The target is a flavodoxin-like domain-containing protein from unclassified Candidatus Latescibacteria.

Target sequence: MADPFEVVKTGGGKMKILIAYYSDTGNTEKIAQDVEKLLSDQQVSIARVRPVKNYRDRFTQLLSAVFRRKPPVEAAVTDLEGFDLLVIGAPIWSRRPAPPMISYIEELQNCTDKPAVTFVSSLAGGYRDSLRKKLEEKGLQVLETLAFKKAILEETELAKLREAVRRCQAK

Starting minibinder: PTEEEYEAIFAEFAKNGVEPTLKRILNQAGLFPADEMTEEQQAEYYRSVLRDGERFKEEYEANQ

A model of the two together, with the target as the first chain:
């Protein structure tokens, strides 16, 4: 008779996943929180990207976008050493990822060949590949790109995320 | 933005007023960050930007 109190080990080792996001109205933050729950069988860390204090008001962010400036940012994690997967997301502003996320990507360290999944949120959906180029320029391997309408997590996009995670676990 | 870019905006505030300047900027920028906002949120965003612009204009002029 098997001991009913033995803890059954789940399969293969847990991956260390970093979820990094920028959010203004809360849509991207809700997506990041829901993705954290979806990946709860893994070791997940969250890094909220924020402009430094002097750049947080909406007027300053508007001017920065108009003059194509990126604000300095802060986040709990910018060094990817030790992480198996980066899940990274931002809202779409004027058909582009919000500038604070571009600043964050430029600050990432130990990025070479690091797998990544991107997500973006927009009112109408779309722009799924908008973060790809910046991440690839830093040396990351973009496995999948997700696009959400507002904060609505459609199952087709979540299936892509699950498949990307499984591919990373098989390595 | 640079000091010169701020000075240009504040000079335009003084010449044309805060609200006309912000309408020009928003038209140029395509209503940032409108892509994730409802119409109600966009209206509140516009009011917020206008309030901040008026505050910054007053602060800039007080320090001249």
């Amino acid at each position: 008779m098997a001991d009913p109190f033995e803890v059954v080990k789940t399969g293969g080792g847990k991956m260390k996943i970093l979820i990094a996001y920028y959010s203004d109205t809360g849509n991207t933050e809700k997506i990041a929180q829901d993705v954290e729950k979806l990946l709860s069988d893994q070791q997940v860390s969250i890094a909220r990207v924020r402009p430094v204090k002097n750049y947080r008001d909406r007027f300053t962010q508007l001017l920065s976008a108009v003059f194509r400036r990126k604000p300095p940012v802060e986040a709990a994690v910018t060094d990817l050493e030790g992480f198996d997967l980066l899940v990274i997301g931002a809202p779409i502003w004027s058909r582009r990822p919000a500038p604070p996320m571009i600043s964050y990507i430029e600050e990432l360290q130990n990025c070479t060949d690091k797998p990544a999944v991107t997500f973006v949120s927009s009112l109408a959906g779309g722009y799924r590949d908008s973060l790809r180029k910046k991440l690839e320029e830093k040396g990351l391997q973009v496995l999948e790109t997700l696009a959400f309408k507002k904060a609505i997590l459609e199952e087709t996009e979540l299936a892509k995320l699950r498949e990307a995670v499984r591919r990373c676990q098989a390595k | 933005p640079t000091e010169e870019e701020y000075e240009a905006i504040f000079a335009e505030f003084a010449k044309n007023g805060v609200e006309p300047t912000l309408k020009r900027i928003l038209n140029q920028a395509g209503l940032f960050p409108a892509d994730e906002m409802t119409e109600e949120q966009q209206a509140e965003y516009y009011r917020s930007v206008l309030r901040d612009g008026e505050r910054f204009k007053e602060e800039y002029e007080a320090n001249q």

All structures and effects below were computed by a structure prediction model, not measured, and real binding may differ.

The first variant carried E39D, in the binder's third helix. The starting design could not be placed reliably on the target, so Glu39 had no known partners. Predicted binding was reduced. The pose stayed uncertain with the shorter acid, leaving no contacts to explain the drop, and Glu39 was kept.

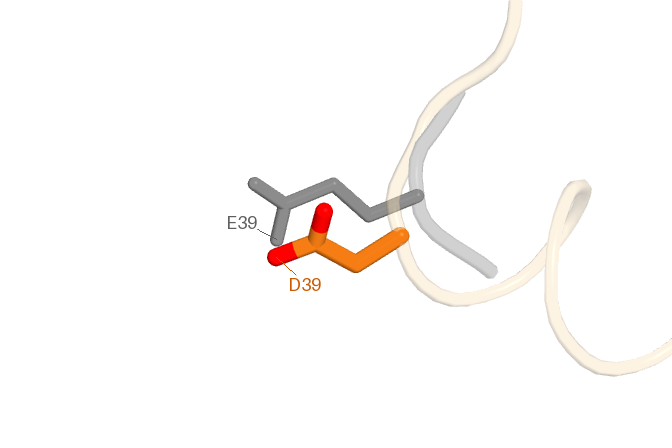
E39D, with the old binder overlaid on the new pose and no target residue near enough to draw (in close-ups, old side chains are gray, new ones orange and target residues blue). In every panel, a dashed line is a polar contact in that particular model; a bond that most other predictions lack is treated as absent in the text.

Q28N shortened an amide in the second helix, where the contacts of Gln28 were likewise unknown. This variant ranked level with the start. Asn28 had no consistent partner on the target, and the substitution was not adopted.

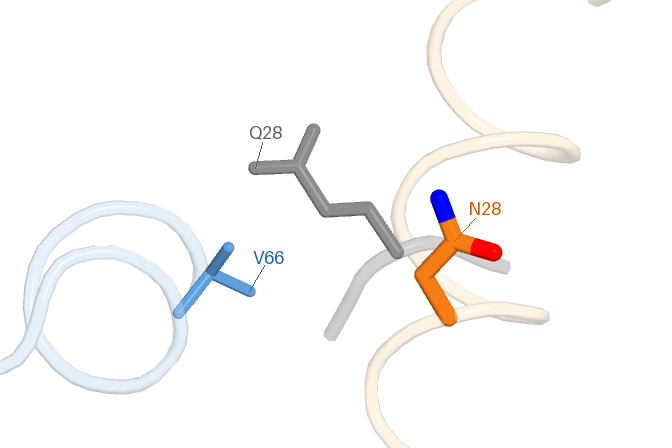
Q28N, shown with the target's Val66.

Next came I9V in the first helix, at another residue with no dependable contacts in the starting model. It outperformed the start in silico and became the current lead. Val9 rested against the target's Phe59, Leu63 and Phe67, a hydrophobic patch on a helix. Valine is one carbon smaller than isoleucine and may have let the helices settle together, though there was no reliable earlier pose to compare.

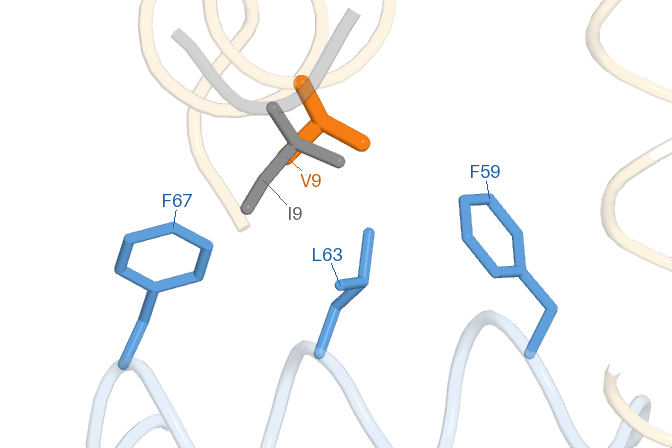
I9V beside target residues Phe59, Leu63 and Phe67.

M37V altered the loop between the binder's second and third helices, where Met37 touched the target's Thr25. The variant scored far below the current lead, and the model no longer settled on a pose. A short, branched valine may lack the reach of methionine or restrict the shape of the loop. Met37 stayed.

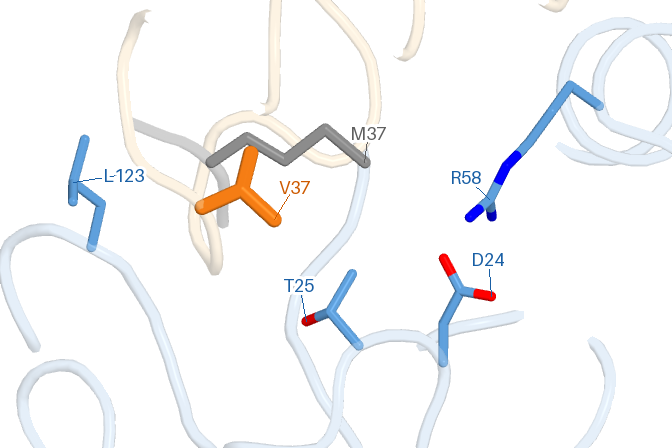
M37V with the target's Asp24, Thr25, Arg58 and Leu123.

In the first helix, Y6M replaced a tyrosine that leaned on the target's Leu63. By the model, this variant was much less likely to bind, and its placement became uncertain. Methionine is hydrophobic too, so the result suggests that the broad, rigid ring, or possibly its hydroxyl, mattered. Tyr6 was retained.

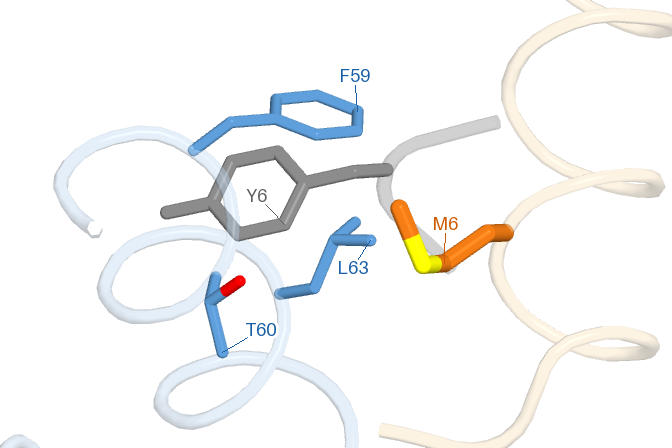
Y6M near Phe59, Thr60 and Leu63 of the target.

F32M changed a loop residue that lay against the target's Trp93 and hydrogen bonded through its backbone to Ser94. Predicted binding fell, and again no trustworthy pose emerged. Any residue can offer a backbone, but the phenyl ring probably fitted the tryptophan better and helped hold the loop in place. Phe32 remained.

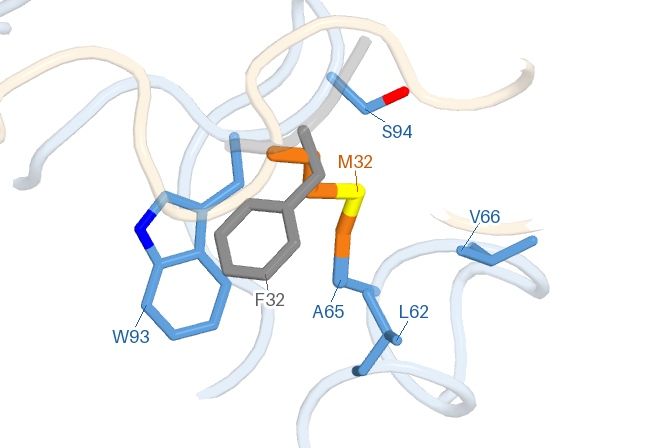
F32M among target residues Leu62, Ala65, Val66, Trp93 and Ser94.

F56R put a positive charge in the third helix, where Phe56 had contacted the target's Asp57 and Phe59. The variant ranked higher and took over as the current lead. Arg56 still touched Phe59, but it also formed a salt bridge with Asp57 and hydrogen bonds to Thr60 and the backbone of Asn54. Arginine likely suits this mixed surface because its carbon chain can lie along a ring while its tip reaches polar groups. Nearby, the binder's Arg55 also paired with Asp57 and its Phe10 met Phe59, although the hydrogen bonds from binder Phe32 to Ser94 and from binder Glu36 to Trp93 were lost.

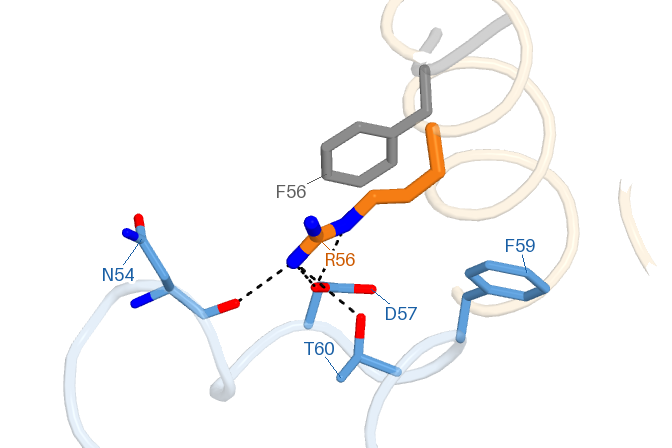
F56R with the target's Asn54, Asp57, Phe59 and Thr60.

Y45F removed the hydroxyl from a third-helix tyrosine that rested on the target's Arg58. Predicted binding improved greatly, making this the current lead. Phe45 kept the Arg58 contact. The binder's Glu36 regained its hydrogen bond to Trp93, while its Val9 moved off Leu63 and Phe67 and its Asp35 off Ile92. The hydroxyl may have been crowded or buried without a partner, but the contacts alone do not account for so large a gain.

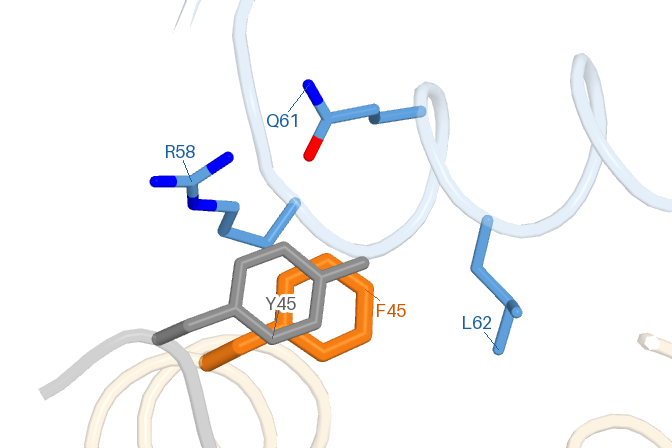
Y45F alongside target residues Arg58, Gln61 and Leu62.

One helical turn along, S48E replaced a serine that also touched the target's Arg58. Predicted binding was essentially unchanged. Glu48 maintained the contact and added a salt bridge to the arginine. Such a pair can gain little once the costs of shedding water and fixing a flexible side chain are paid, which may have been the case here. Ser48 was kept.

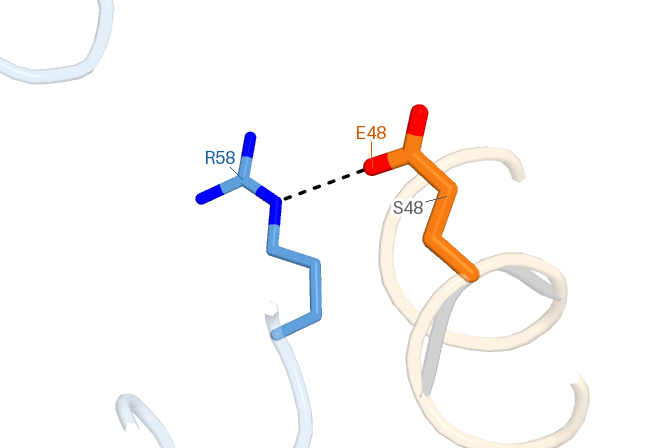
S48E next to the target's Arg58.

N27K introduced a lysine in the second helix, at an asparagine with no persistent target contact. The variant underperformed badly in silico and was dropped. Lys27 found no regular partner either, yet the interface shifted. Among other changes, the binder's Gln41 left Thr25 and its Arg56 lost the hydrogen bond to Asn54, while its Tyr6 reached Phe59. The effect was presumably indirect, perhaps through the binder's own shape or charge.

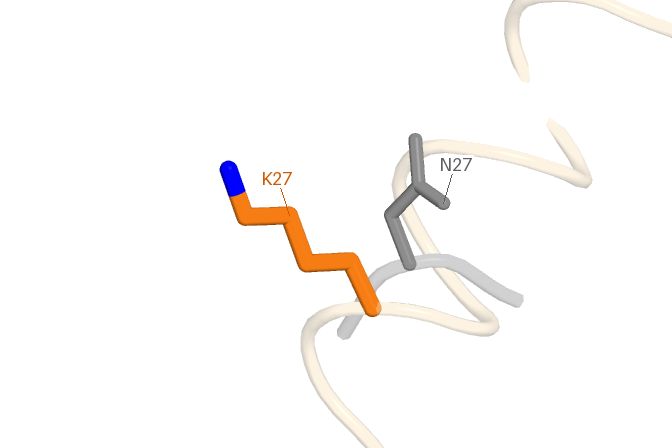
N27K, with no target residue close enough to be shown.

F13L swapped out a first-helix ring that sat against the target's Phe59. This variant scored below the current lead, so Phe13 stayed. Leu13 still reached Phe59, and the binder's Val9 recovered Leu63 and Phe67. However, binder residues Leu22, Phe32 and Gln41 lost touch with Phe59, Gln61 and Thr25, respectively. The smaller side chain probably filled the space around Phe59 less well and let the binder shift.

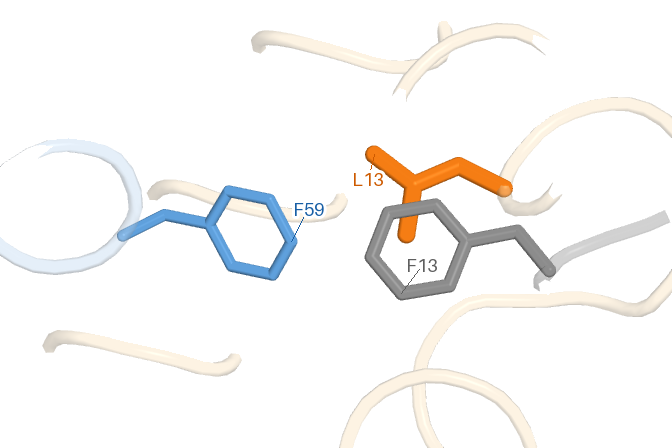
F13L facing Phe59 of the target.

D35M replaced a loop aspartate that touched the target's Trp93, hydrogen bonded to the backbone of Ser94 and Arg95, and made a backbone-to-backbone hydrogen bond with Leu123. Predicted binding was sharply reduced, and the substitution was discarded. Met35 retained only the Trp93 contact, and the binder's Phe32 came away from Gln61, Leu62 and Ala65. A carboxylate is well suited to accepting hydrogen bonds from backbone NH groups, so losing it likely unseated the loop.

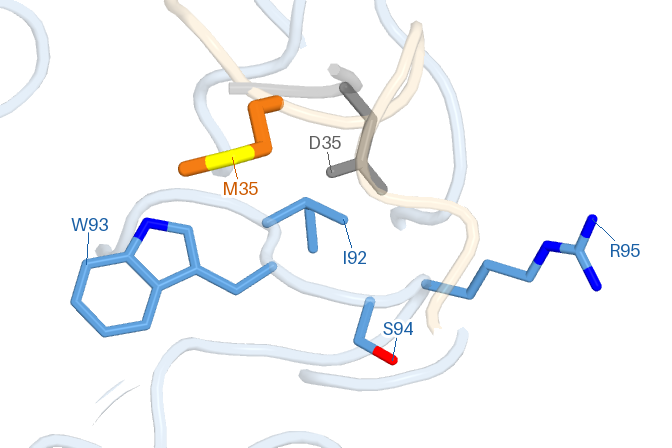
D35M with target residues Ile92, Trp93, Ser94 and Arg95.

At the binder's N-terminus, P1M replaced a proline in contact with the target's Phe67 and Arg69. The model rated this variant more likely to bind, and it became the current lead. Met1 held both contacts and extended to Leu63. The binder's Ile25 also gained Phe67, while its Asp52 lost Phe59. A longer, flexible hydrophobic side chain plausibly covered more of this nonpolar patch.

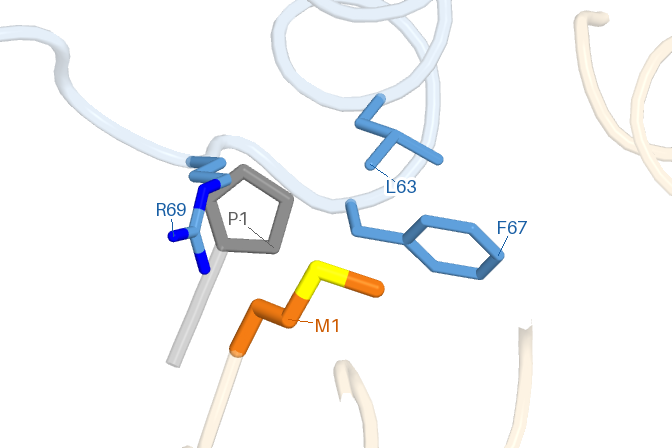
P1M with the target's Leu63, Phe67 and Arg69, the old binder overlaid on the new pose.

F45S exchanged the ring lying on the target's Arg58 for a small polar group. It ranked far lower, and Phe45 was retained. Ser45 did hydrogen bond to Arg58, but the packing there was gone, and the binder's Tyr6 and Val9 lost contacts in the hydrophobic patch. New contacts elsewhere did not compensate. Taken with the tyrosine result, this suggests that position 45 needs a large nonpolar face more than a hydroxyl.

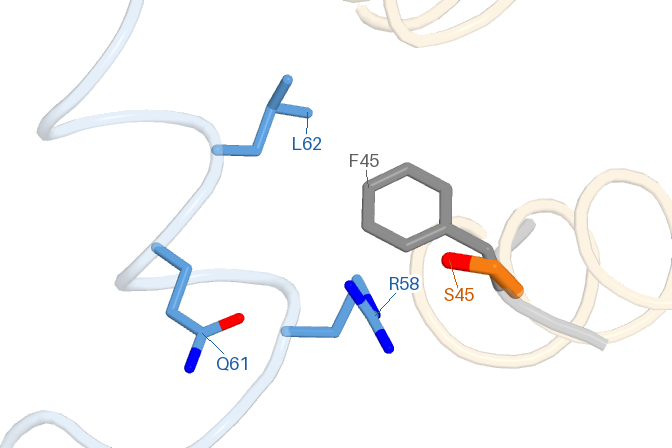
F45S beside Arg58, Gln61 and Leu62 of the target.

R56F restored the original phenylalanine, removing an arginine that engaged the target's Asn54, Asp57, Phe59 and Thr60. The variant scored far below the current lead and could not be placed with confidence. A phenyl ring can supply neither the salt bridge nor the hydrogen bonds, which supports the idea that these helped anchor the third helix. Arg56 stayed.

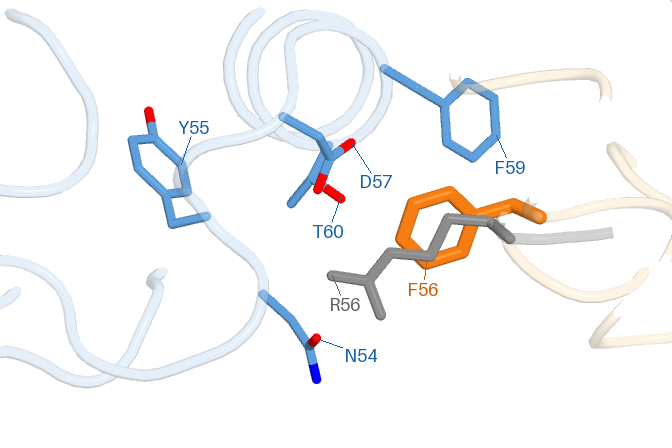
R56F with the target's Asn54, Tyr55, Asp57, Phe59 and Thr60.

F13M revisited the binder ring that met the target's Phe59. Predicted binding dropped steeply, and Phe13 was again kept. Met13 preserved the Phe59 contact, while the binder's Glu36 stopped packing against Trp93 and a few contacts appeared elsewhere. Those shifts hardly explain the size of the loss. Still, leucine and methionine both touched Phe59 and both fell short, pointing to a preference for an aromatic ring.

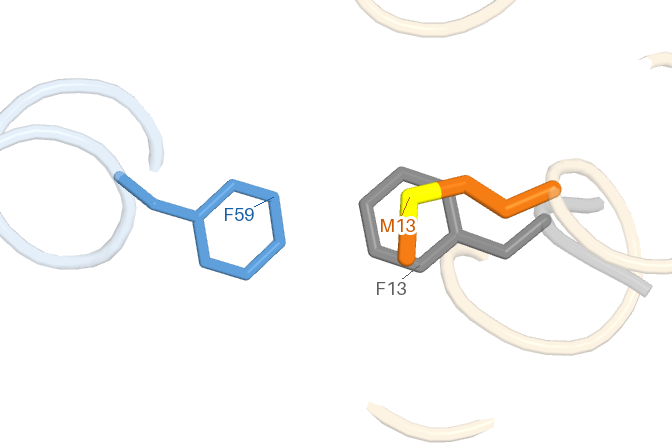
F13M opposite the target's Phe59.

S48E was then tested on the lead containing Met1, where Ser48 still touched the target's Arg58. The two ranked about equally. As before, Glu48 lay against Arg58 and formed a salt bridge, apparently with no net benefit, and it was not carried forward.

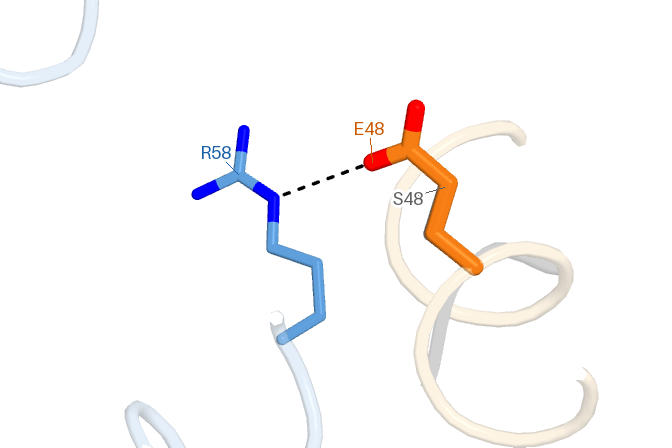
S48E in the Met1 background, with the target's Arg58.

The best design overall combined P1M, I9V, Y45F and F56R. It ranked far above the start, and its interface was predicted with confidence.

Final minibinder: MTEEEYEAVFAEFAKNGVEPTLKRILNQAGLFPADEMTEEQQAEFYRSVLRDGERRKEEYEANQ

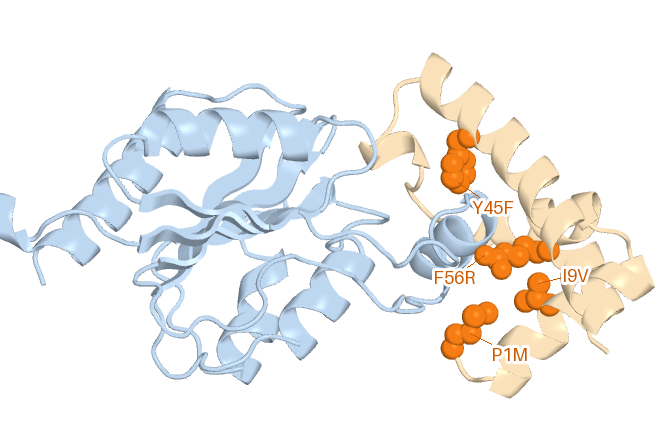
The final complex, with the target pale blue, the binder pale orange and side chains that differ from the start as orange spheres.

The predictions favor a binder that covers the target's hydrophobic helix, from Phe59 through Leu62, Leu63 and Val66 to Phe67. That means a long nonpolar side chain at binder position 1, a compact valine at 9 and aromatic rings at 6 and 13. The binder's Phe10, Leu22, Ile25 and Leu26 also lined this face but were not varied. At the target's Arg58, phenylalanine was preferred at binder position 45, while either serine or glutamate was tolerated at 48. Around the target's Asp57, the model favored arginine at 56, offering both charge and hydrogen bonds.

At the target's Trp93 to Arg95 loop, the predictions favor a ring at binder position 32 and an aspartate at 35 to engage the backbone, with the untested Glu36 bridging Thr25 and Trp93. They argue against trading the interface rings for methionine, leucine or serine, and against making positions 35 or 56 hydrophobic. Lysine at 27, valine at 37 and aspartate at 39 also lowered predicted binding, so even positions with little or no steady target contact in the final model should be changed with care.